# A nanobody interface with the PCI domain of eIF3 subunit M

A glutamine in a target loop marks this site, meeting both the framework and CDR3 of the starting nanobody. The target is the PCI domain of eukaryotic translation initiation factor 3 subunit M from Dictyostelium discoideum, and the binder is a 118-residue VHH.

Target sequence: QRMLSHQFLVKYLQTFTKEDSQEAQEDAVRVCIESISLQELYQSDYLLDLPAVQYLEGSTVSANSLTYELMKIFATEQLDSFLQFQQKNPNFLSTIGLSNDDCLQKIRLLSLATLTSEQSKVPYSLISKMLQIDENEVEMWVINAMEGDLLDAKLDQLNRIVNVNSSTQ

Starting binder: EVQLVESGGGLVQPGGSLRLSCTASGMTSNILLMGWYRQAPGNQRELAATIVGGNSIVYADSVKGRFTISRDKNTVYLQMNSLKPEDTAVYYCHLLSTKFRRGKAFYWGQGTQVTVSS

This is the structural model for those sequences.
Amino acid sequence: QRMLSHQFLVKYLQTFTKEDSQEAQEDAVRVCIESISLQELYQSDYLLDLPAVQYLEGSTVSANSLTYELMKIFATEQLDSFLQFQQKNPNFLSTIGLSNDDCLQKIRLLSLATLTSEQSKVPYSLISKMLQIDENEVEMWVINAMEGDLLDAKLDQLNRIVNVNSSTQ
Amino acid sequence: EVQLVESGGGLVQPGGSLRLSCTASGMTSNILLMGWYRQAPGNQRELAATIVGGNSIVYADSVKGRFTISRDKNTVYLQMNSLKPEDTAVYYCHLLSTKFRRGKAFYWGQGTQVTVSS
């Protein structure tokens, strides 16, 4: 239901040109926030091609330009970029109705997917450092990623290595 | 385009030392992690050592205490001491950028051969 609504909003925004994008600012902000809050939505780079969304980058309303920057982090970047954004803008997430914990969970899962791409064996200790979590939490994060179809892997608990078959980027 | 240039491999007797270096050029974003993987004949590529975020270091158990990784800006070094025949492998420099667009996040060097043999 929510994913279908999101897809219709994207189609609606596709009808806008650069010249009339100002009229769609509220909907462009909403689609960006949705792309972050929908936990099962991992690939959101299609938003970068929408003129109404691109318009937010140059907006004189700082909330709009920050929403764009945050969406771009989730579409194209990793945990470290999100943490830097939070350091610069410590209260911004709450102003747009996003949970810090939910966002942190999502960007960690996205970062795990990136880390496991193009690698067949990934040590727990590397995952721990990349996701900035305790090593004893690594198995939970890998299992969560597999349940969300981000990662197809097997856990080697004896050697503390994740054996990766495939990873979604 | 990002390019990784490796040096320092070679043939060494057991117990010897080698120092590998790798320099990244063409970076348009910051380096999230940079380090070394190795691949012995017939095996999959495995982590040897890497630096995450500038000062968090990960070593494979098989090299702890013998290898030391360090980084200066876009150059990473691997000091390999007390080398064993089991360390024989092609050593690949790799990095992950902090930022990418539709494309590769990981970059790999061509590899440098390390052979430990009497």
């Amino acid at each position: 239901q929510r994913m279908l609504s999101h897809q219709f909003l994207v189609k609606y925004l596709q009808t806008f040109t650069k010249e009339d994008s100002q009229e769609a600012q509220e909907d462009a902000v909403r689609v960006c926030i949705e792309s972050i809050s929908l936990q099962e939505l991992y690939q959101s780079d299609y938003l970068l091609d929408l003129p109404a969304v691109q318009y937010l980058e140059g907006s004189t309303v700082s909330a709009n330009s920050l929403t764009y920057e945050l969406m771009k982090i989730f579409a194209t970047e990793q945990l470290d970029s999100f943490l830097q954004f939070q350091q610069k803008n410590p209260n911004f997430l709450s102003t747009i109705g996003l949970s810090n914990d939910d966002c942190l969970q999502k960007i960690r899962l996205l970062s795990l997917a990136t880390l496991t791409s193009e690698q067949s064996k990934v040590p727990y200790s590397l995952i721990s450092k990349m996701l900035q979590i305790d090593e004893n939490e690594v198995e939970m994060w890998v299992i969560n990623a597999m349940e969300g179809d981000l990662l197809d892997a097997k856990l080697d608990q004896l050697n503390r290595i994740v054996n990766v078959n495939s990873s979604t980027q | 385009e990002v390019q990784l240039v490796e040096s320092g491999g070679g043939l060494v007797q057991p117990g010897g030392s080698l120092r590998l270096s790798c320099t990244a050029s063409g970076m348009t974003s910051n380096i999230l992690l940079m380090g070394w993987y190795r691949q012995a004949p017939g095996n999959q590529r495995e982590l040897a050592a890497t630096i995450v975020g500038g000062n968090s270091i990960v070593y494979a158990d098989s090299v702890k205490g013998r290898f030391t990784i360090s980084r200066d800006k876009n150059t990473v070094y691997l000091q390999m001491n007390s080398l064993k025949p089991e360390d024989t492998a092609v050593y690949y420099c790799h990095l992950l950028s902090t930022k990418f667009r539709r494309g590769k996040a990981f970059y790999w060097g061509q590899g440098t051969q390390v052979t430990v043999s009497s």

All structures and all effects of sequence changes are inferred from computation, and none is measured. Numbering is sequential along each chain and follows no antibody scheme. Each step is compared with the parent sequence, the best design up to that point.

At the start, the binder's framework Tyr37 hydrogen-bonds to that glutamine, target Gln119. CDR2 rests on the target helix bearing Ser125, Leu126 and Lys129, while CDR3 reaches the target's Thr114, Leu115 and acidic Asp45, Asp49 and Glu77.

## CDR3 and the surface around target Leu115

Per the model, Leu33→Phe/Phe106→Arg probably lowers affinity for the target sharply. In the parent sequence, CDR1 Leu33 grazes target Leu115 and Leu126, and CDR3 Phe106 lies against target Leu115 and Gln119. The variant cannot be placed reliably and is dropped. Either added bulk or a charge beside these leucines may be responsible.

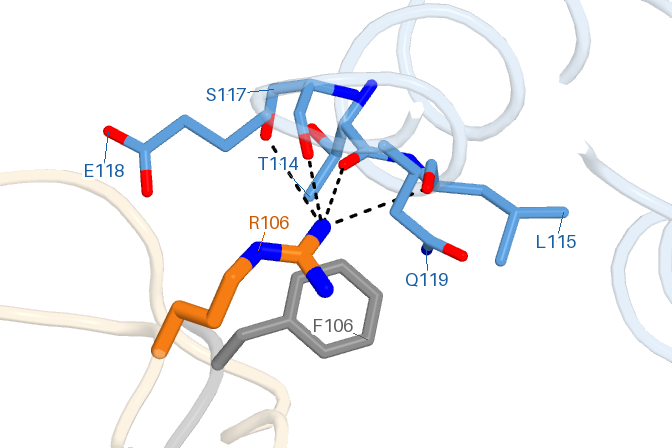
Phe106→Arg beside target Thr114, Leu115, Ser117, Glu118 and Gln119, with the old side chain gray, the new one orange and target residues blue. Throughout, dashed lines are the polar contacts of just the one model drawn; the text counts only contacts that most of the models share.

As modelled, Arg101→His renders the binder about as sticky toward the target as before. Neither side chain keeps a lasting contact at this CDR3 position, which may explain the tolerance. Framework Trp108 gains a hydrogen bond to target Glu118 without evident benefit, and the parent sequence stands.

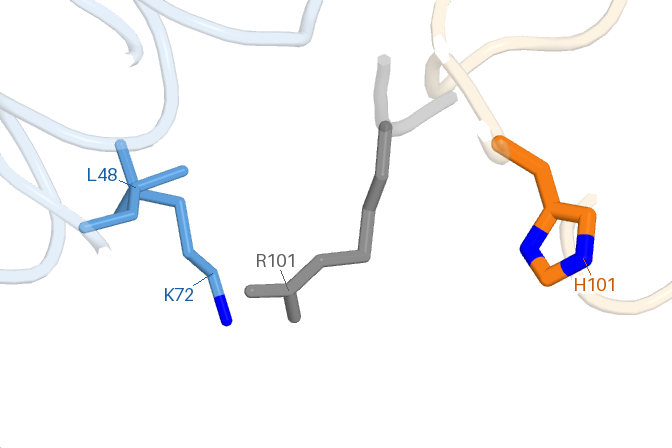
Arg101→His with target Leu48 and Lys72.

Provided Ser56→Asp/Lys104→Tyr is present, the binder's hold is predicted to loosen greatly. CDR2 Ser56 lightly touches target Lys129 beforehand, and CDR3 Lys104 has no regular partner. An aspartate might be expected to suit the target's lysine, yet no dependable complex emerges. The contacts do not explain the loss, and neither change is kept.

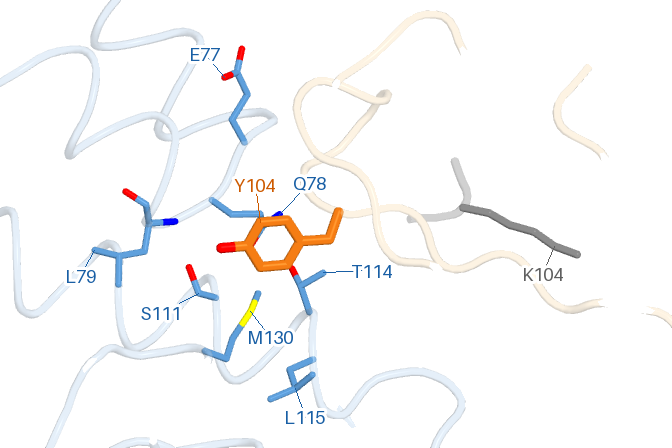
Lys104→Tyr, overlaid on the earlier pose, with target residues including Glu77, Gln78, Thr114 and Leu115.

If the binder undergoes Leu33→Glu/Leu96→Tyr, its complex is expected to form far less readily. Binder Leu33 borders target Leu115 and Leu126, and CDR3 Leu96 rests on target Thr114. The variant has no trustworthy placement and is discarded. A carboxylate is costly to bury among leucines and a tyrosine ring may crowd the site, but the step does not separate these possibilities.

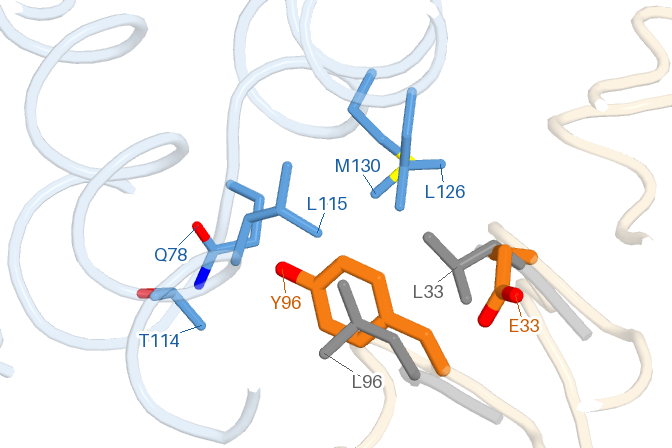
Leu33→Glu/Leu96→Tyr with target Gln78, Thr114, Leu115, Leu126 and Met130.

According to the model, Thr98→Ala probably boosts affinity. CDR3 Thr98 skims target Glu77 and Gln78, and the alanine also brushes target Thr76. Elsewhere, binder Arg101 settles against target Leu48, binder Arg102 gains a backbone hydrogen bond with target Asp45, and binder Trp108 bonds to target Glu118. Removing a branched side chain plausibly lets the loop seat more closely. Ala98 enters the parent sequence.

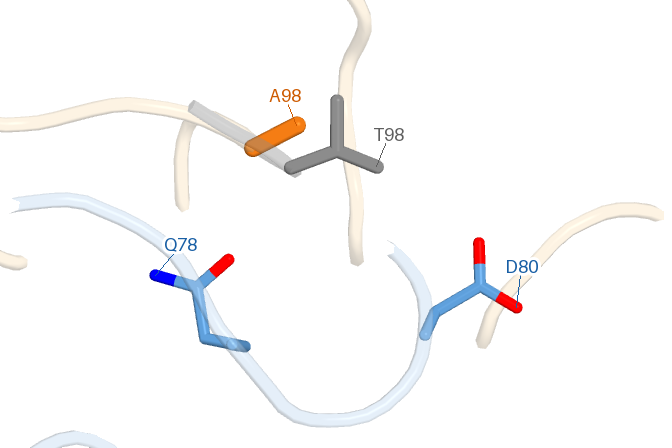
Thr98→Ala with target Gln78 and Asp80.

In the prediction, Lys104→Pro/Phe106→His renders the binder much stickier. Binder Phe106 lies against target Leu115, Ser117 and Gln119. The histidine meets target Leu115 and Glu118, and hydrogen-bonds to target Ser117 and the backbone of target Thr114. Its ring seems suited to a spot that is part nonpolar and part polar. Binder position 104 has no stable contact before or after, but proline may stiffen CDR3, so neither change can take sole credit.

Binder Asn30 and Ala98 also engage target Gln78 as binder Leu32 leaves it. Binder Val52 reaches target Met130, and binder Phe100 releases target Thr76. Both changes are carried forward.

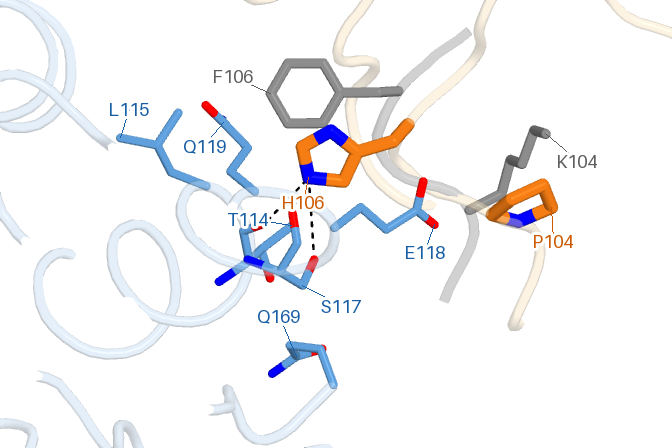
Lys104→Pro/Phe106→His with target Thr114, Leu115, Ser117, Glu118, Gln119 and Gln169.

## CDR2 and the helix bearing target Lys129

With Asn30→Tyr/Val58→Asn present, the computed hold loosens severely. CDR1 Asn30 hydrogen-bonds to target Gln78 in the parent sequence, and CDR2 Val58 covers target Ser125, Leu126 and Lys129. The variant finds no reliable pose and is set aside. Tyrosine may be too long to preserve the bond, or asparagine too polar for the helix face.

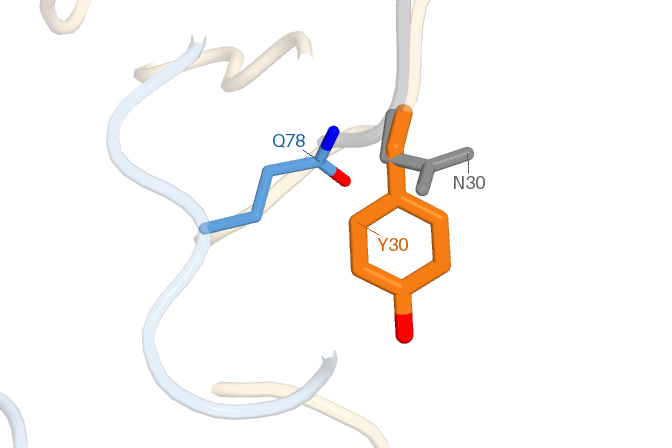
Asn30→Tyr, overlaid on the earlier pose, with target Gln78.

If the binder takes on Val58→Met/Arg102→Trp, the complex is predicted to form much less readily. Binder Met58 keeps the valine's contacts and adds target Pro123. In CDR3, Arg102 gives up its salt bridge and backbone hydrogen bond with target Asp45, and the tryptophan lies on target Tyr42, Gln43 and Leu110. The pose shifts, parting binder Asn30 from target Gln78 and binder Lys99 from target Thr76. The new packing apparently fails to repay the lost polar bonds, and the parent sequence stays.

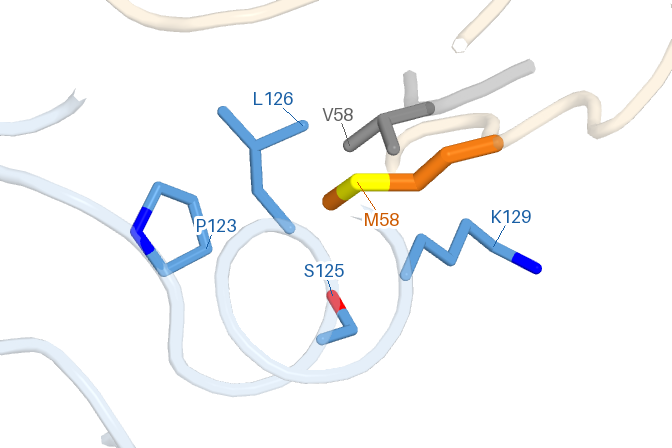
Val58→Met with target Pro123, Ser125, Leu126 and Lys129.

Per the model, Ser56→Ala/Ala98→Ser probably leaves affinity about the same. Binder Ala56 sits more fully against target Lys129 than the serine does, and binder position 98 meets target Gln78 either way. Both positions appear to accept these small exchanges, although opposing effects could cancel. Neither is retained.

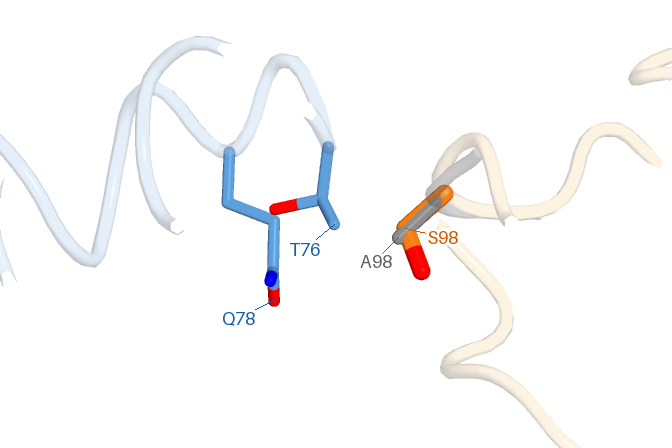
Ala98→Ser with target Thr76 and Gln78.

## CDR3 between target Thr114 and the acidic patches

As computed, Phe100→Val/Ala105→Gln makes the binder stickier toward the target. Binder Phe100 has no persistent contact by this stage, and the valine only grazes target Asp45. Where binder Ala105 just reaches target Thr114, glutamine lies against it and hydrogen-bonds to target Gln169. Binder Arg101 gains packing against target Asp49, while binder Leu96 loses target Met130. The longer, neutral amide is a plausible contributor, though its effect is not isolated here. Both changes join the parent sequence.

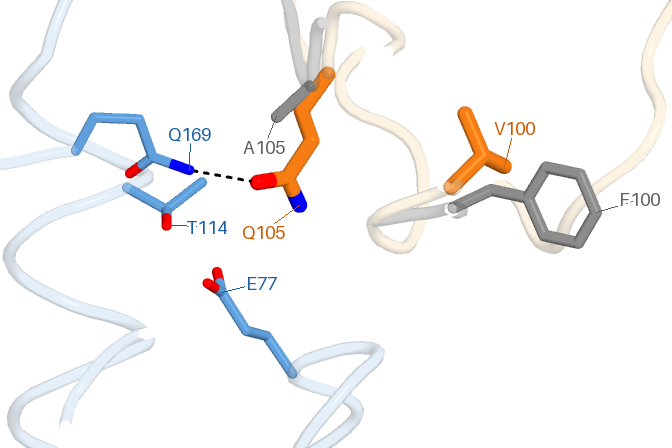
Phe100→Val/Ala105→Gln with target Glu77, Thr114 and Gln169.

Provided Gln105→Arg is present, the hold is expected to loosen. The arginine stays against target Thr114, hydrogen-bonds to it and forms a salt bridge with target Glu77, but the bond to target Gln169 disappears. The new ion pair may not offset that loss and the cost of stripping water from the charges. The binder keeps Gln105.

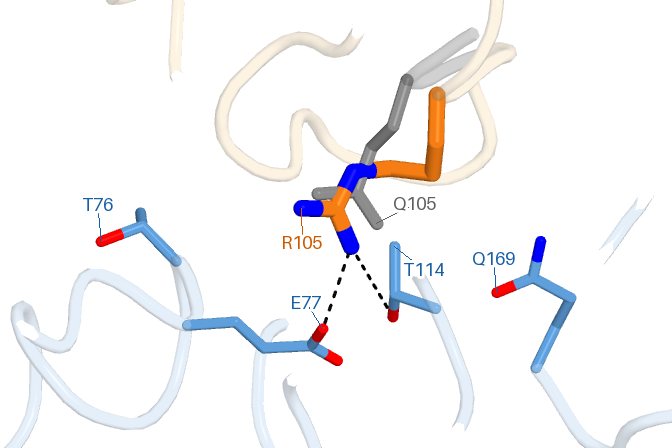
Gln105→Arg with target Thr76, Glu77, Thr114 and Gln169.

If the binder undergoes Leu32→Thr/Lys99→Leu, the modelled complex forms far less readily. CDR1 Thr32 keeps the leucine's contact with target Met130 and adds target Gln78. CDR3 Lys99 lies along target Thr76 and Glu77, pairing backbone to backbone with the threonine, whereas Leu99 disengages. Nearby contacts rearrange, and binder Asn30 loses its bond to target Gln78. Leucine may be a poor match for this polar, acidic loop. The pair is rejected.

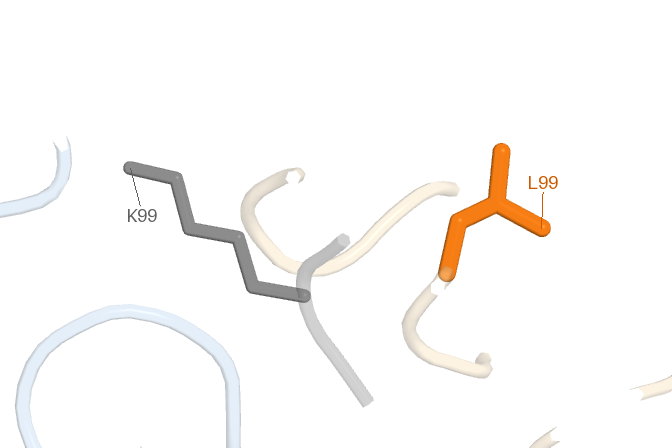
Lys99→Leu, with the old binder overlaid on the new pose and no target residue near enough to draw.

By the model's estimate, Ile57→Ser/Arg101→Lys probably lowers affinity. CDR2 position 57 loses a marginal contact with target Lys129. Binder Lys101 preserves the arginine's packing and salt bridge with target Asp49 and also meets target Asp45. These modest differences do not account for the decline, and the parent sequence is unchanged.

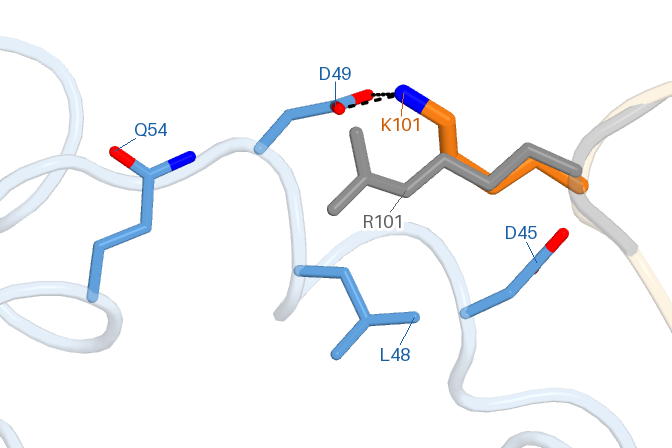
Arg101→Lys with target Asp45, Leu48, Asp49 and Gln54.

In the prediction, Leu96→Ser/Lys99→Arg renders the binder far less sticky. Binder Leu96 now rests on target Leu115, whereas serine merely skims target Thr114. Binder Arg99 retains the backbone bond to target Thr76 but not the lysine's packing along that loop. Binder Asn30 and Ala98 lose target Gln78, and binder Leu32 moves there from target Met130. Either lost hydrophobic bulk or a poorly fitting guanidinium group could cause this slippage. Neither change is adopted.

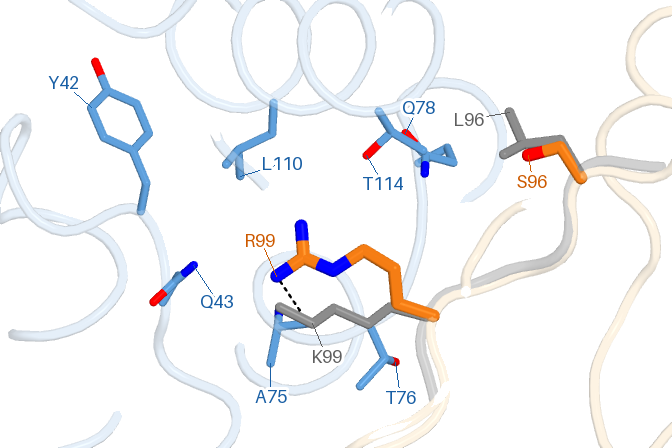
Leu96→Ser/Lys99→Arg with target residues including Ala75, Thr76, Gln78 and Thr114.

With Ala98→Lys/Lys99→Thr in place, the hold is predicted to loosen. Binder Lys98 trades the alanine's contact with target Gln78 for a salt bridge to target Glu77 and a hydrogen bond to the backbone of target Tyr42. Binder Thr99 only brushes target Ala75 and Thr76, losing the backbone pairing, and framework Tyr37 lets go of target Gln119. Moving the charge by one position seems to cost more than it gains, and the variant is dropped.

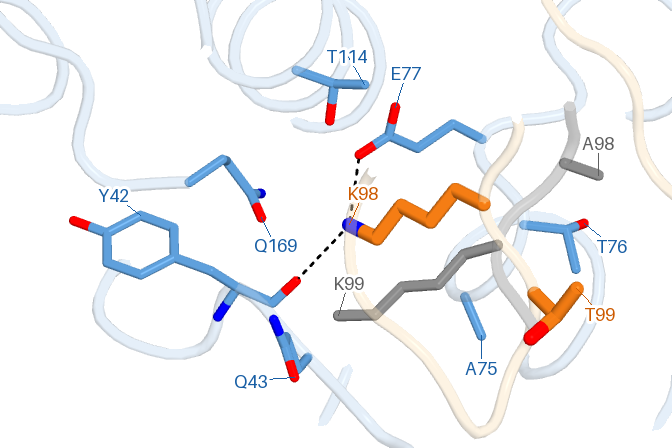
Ala98→Lys/Lys99→Thr with target residues including Tyr42, Ala75, Thr76 and Glu77.

## The nonpolar patch at target Leu115 and Met130

If the binder undergoes Leu96→Ile, the complex is expected to form about as readily. Both isomers rest on target Leu115, suggesting that either aliphatic shape serves. Binder Gln105 gains a hydrogen bond to target Thr114 with no clear advantage, and the parent sequence keeps leucine.

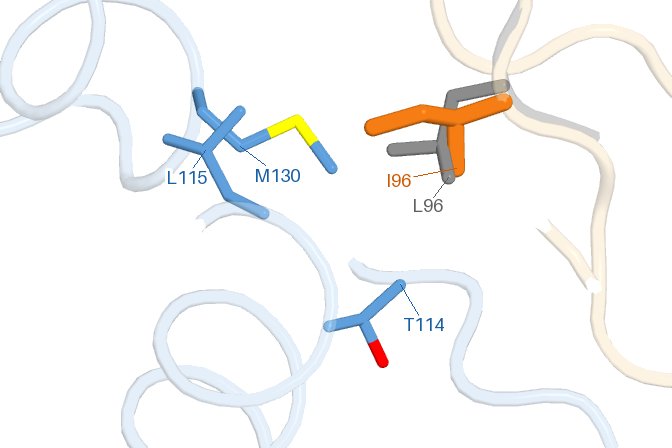
Leu96→Ile with target Thr114, Leu115 and Met130.

Per the model, Leu33→Ile/Arg101→Leu probably lowers affinity steeply. In the parent sequence, Leu33 lightly touches target Leu115, Leu126 and Met130, and binder Arg101 forms a salt bridge with target Asp49. The variant yields no credible placement and is not kept. Removing the charge opposite an acidic patch is a plausible cause, though altered branching in CDR1 may also matter.

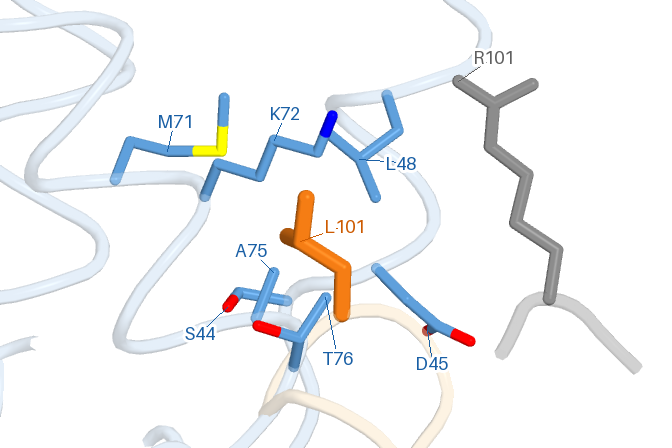
Arg101→Leu, overlaid on the earlier pose, with target residues including Asp45, Leu48, Met71 and Lys72.

## The whole interface

The best design carries Thr98→Ala/Phe100→Val/Lys104→Pro/Ala105→Gln/Phe106→His. Its interface is modelled with confidence, and it is predicted to bind far better than the starting nanobody.

Final binder: EVQLVESGGGLVQPGGSLRLSCTASGMTSNILLMGWYRQAPGNQRELAATIVGGNSIVYADSVKGRFTISRDKNTVYLQMNSLKPEDTAVYYCHLLSAKVRRGPQHYWGQGTQVTVSS

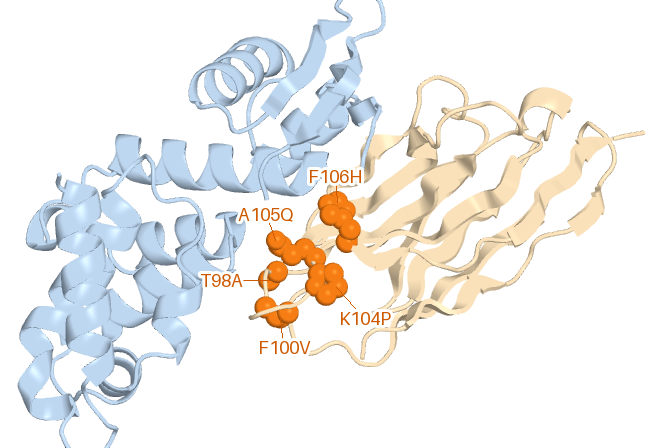
The final complex, with the target pale blue, the binder pale orange and side chains that differ from the start as orange spheres.

The predictions favor a CDR3 that combines close fit with well-placed polar groups. That means a small residue at binder position 98 beside target Gln78, and lysine at binder position 99 along target Thr76 and Glu77. It also means binder Arg101 opposite target Asp49, binder Gln105 reaching target Gln169, and binder His106, accompanied by Pro104, bonding to target Thr114 and Ser117. Among these, only alanine over threonine at 98 and glutamine over arginine at 105 are supported by single changes. The other preferences are inferred from paired changes.

Around that loop, the favored designs cover the target's helices with medium-sized aliphatic side chains: binder Leu96 or Ile96 on target Leu115, binder Leu32 and Val52 on target Met130, and binder Val58 on target Leu126. Hydrogen bonds from binder Asn30, Tyr37 and Trp108 to target Gln78, Gln119 and Glu118, respectively, complete the interface.

The predictions disfavor the variants that replace binder Leu33, Val58 or Lys99, or put serine or tyrosine at binder position 96, although each also carries a second change. They likewise argue against gaining a salt bridge to target Glu77, or extra aromatic packing, at the expense of hydrogen bonds already in place.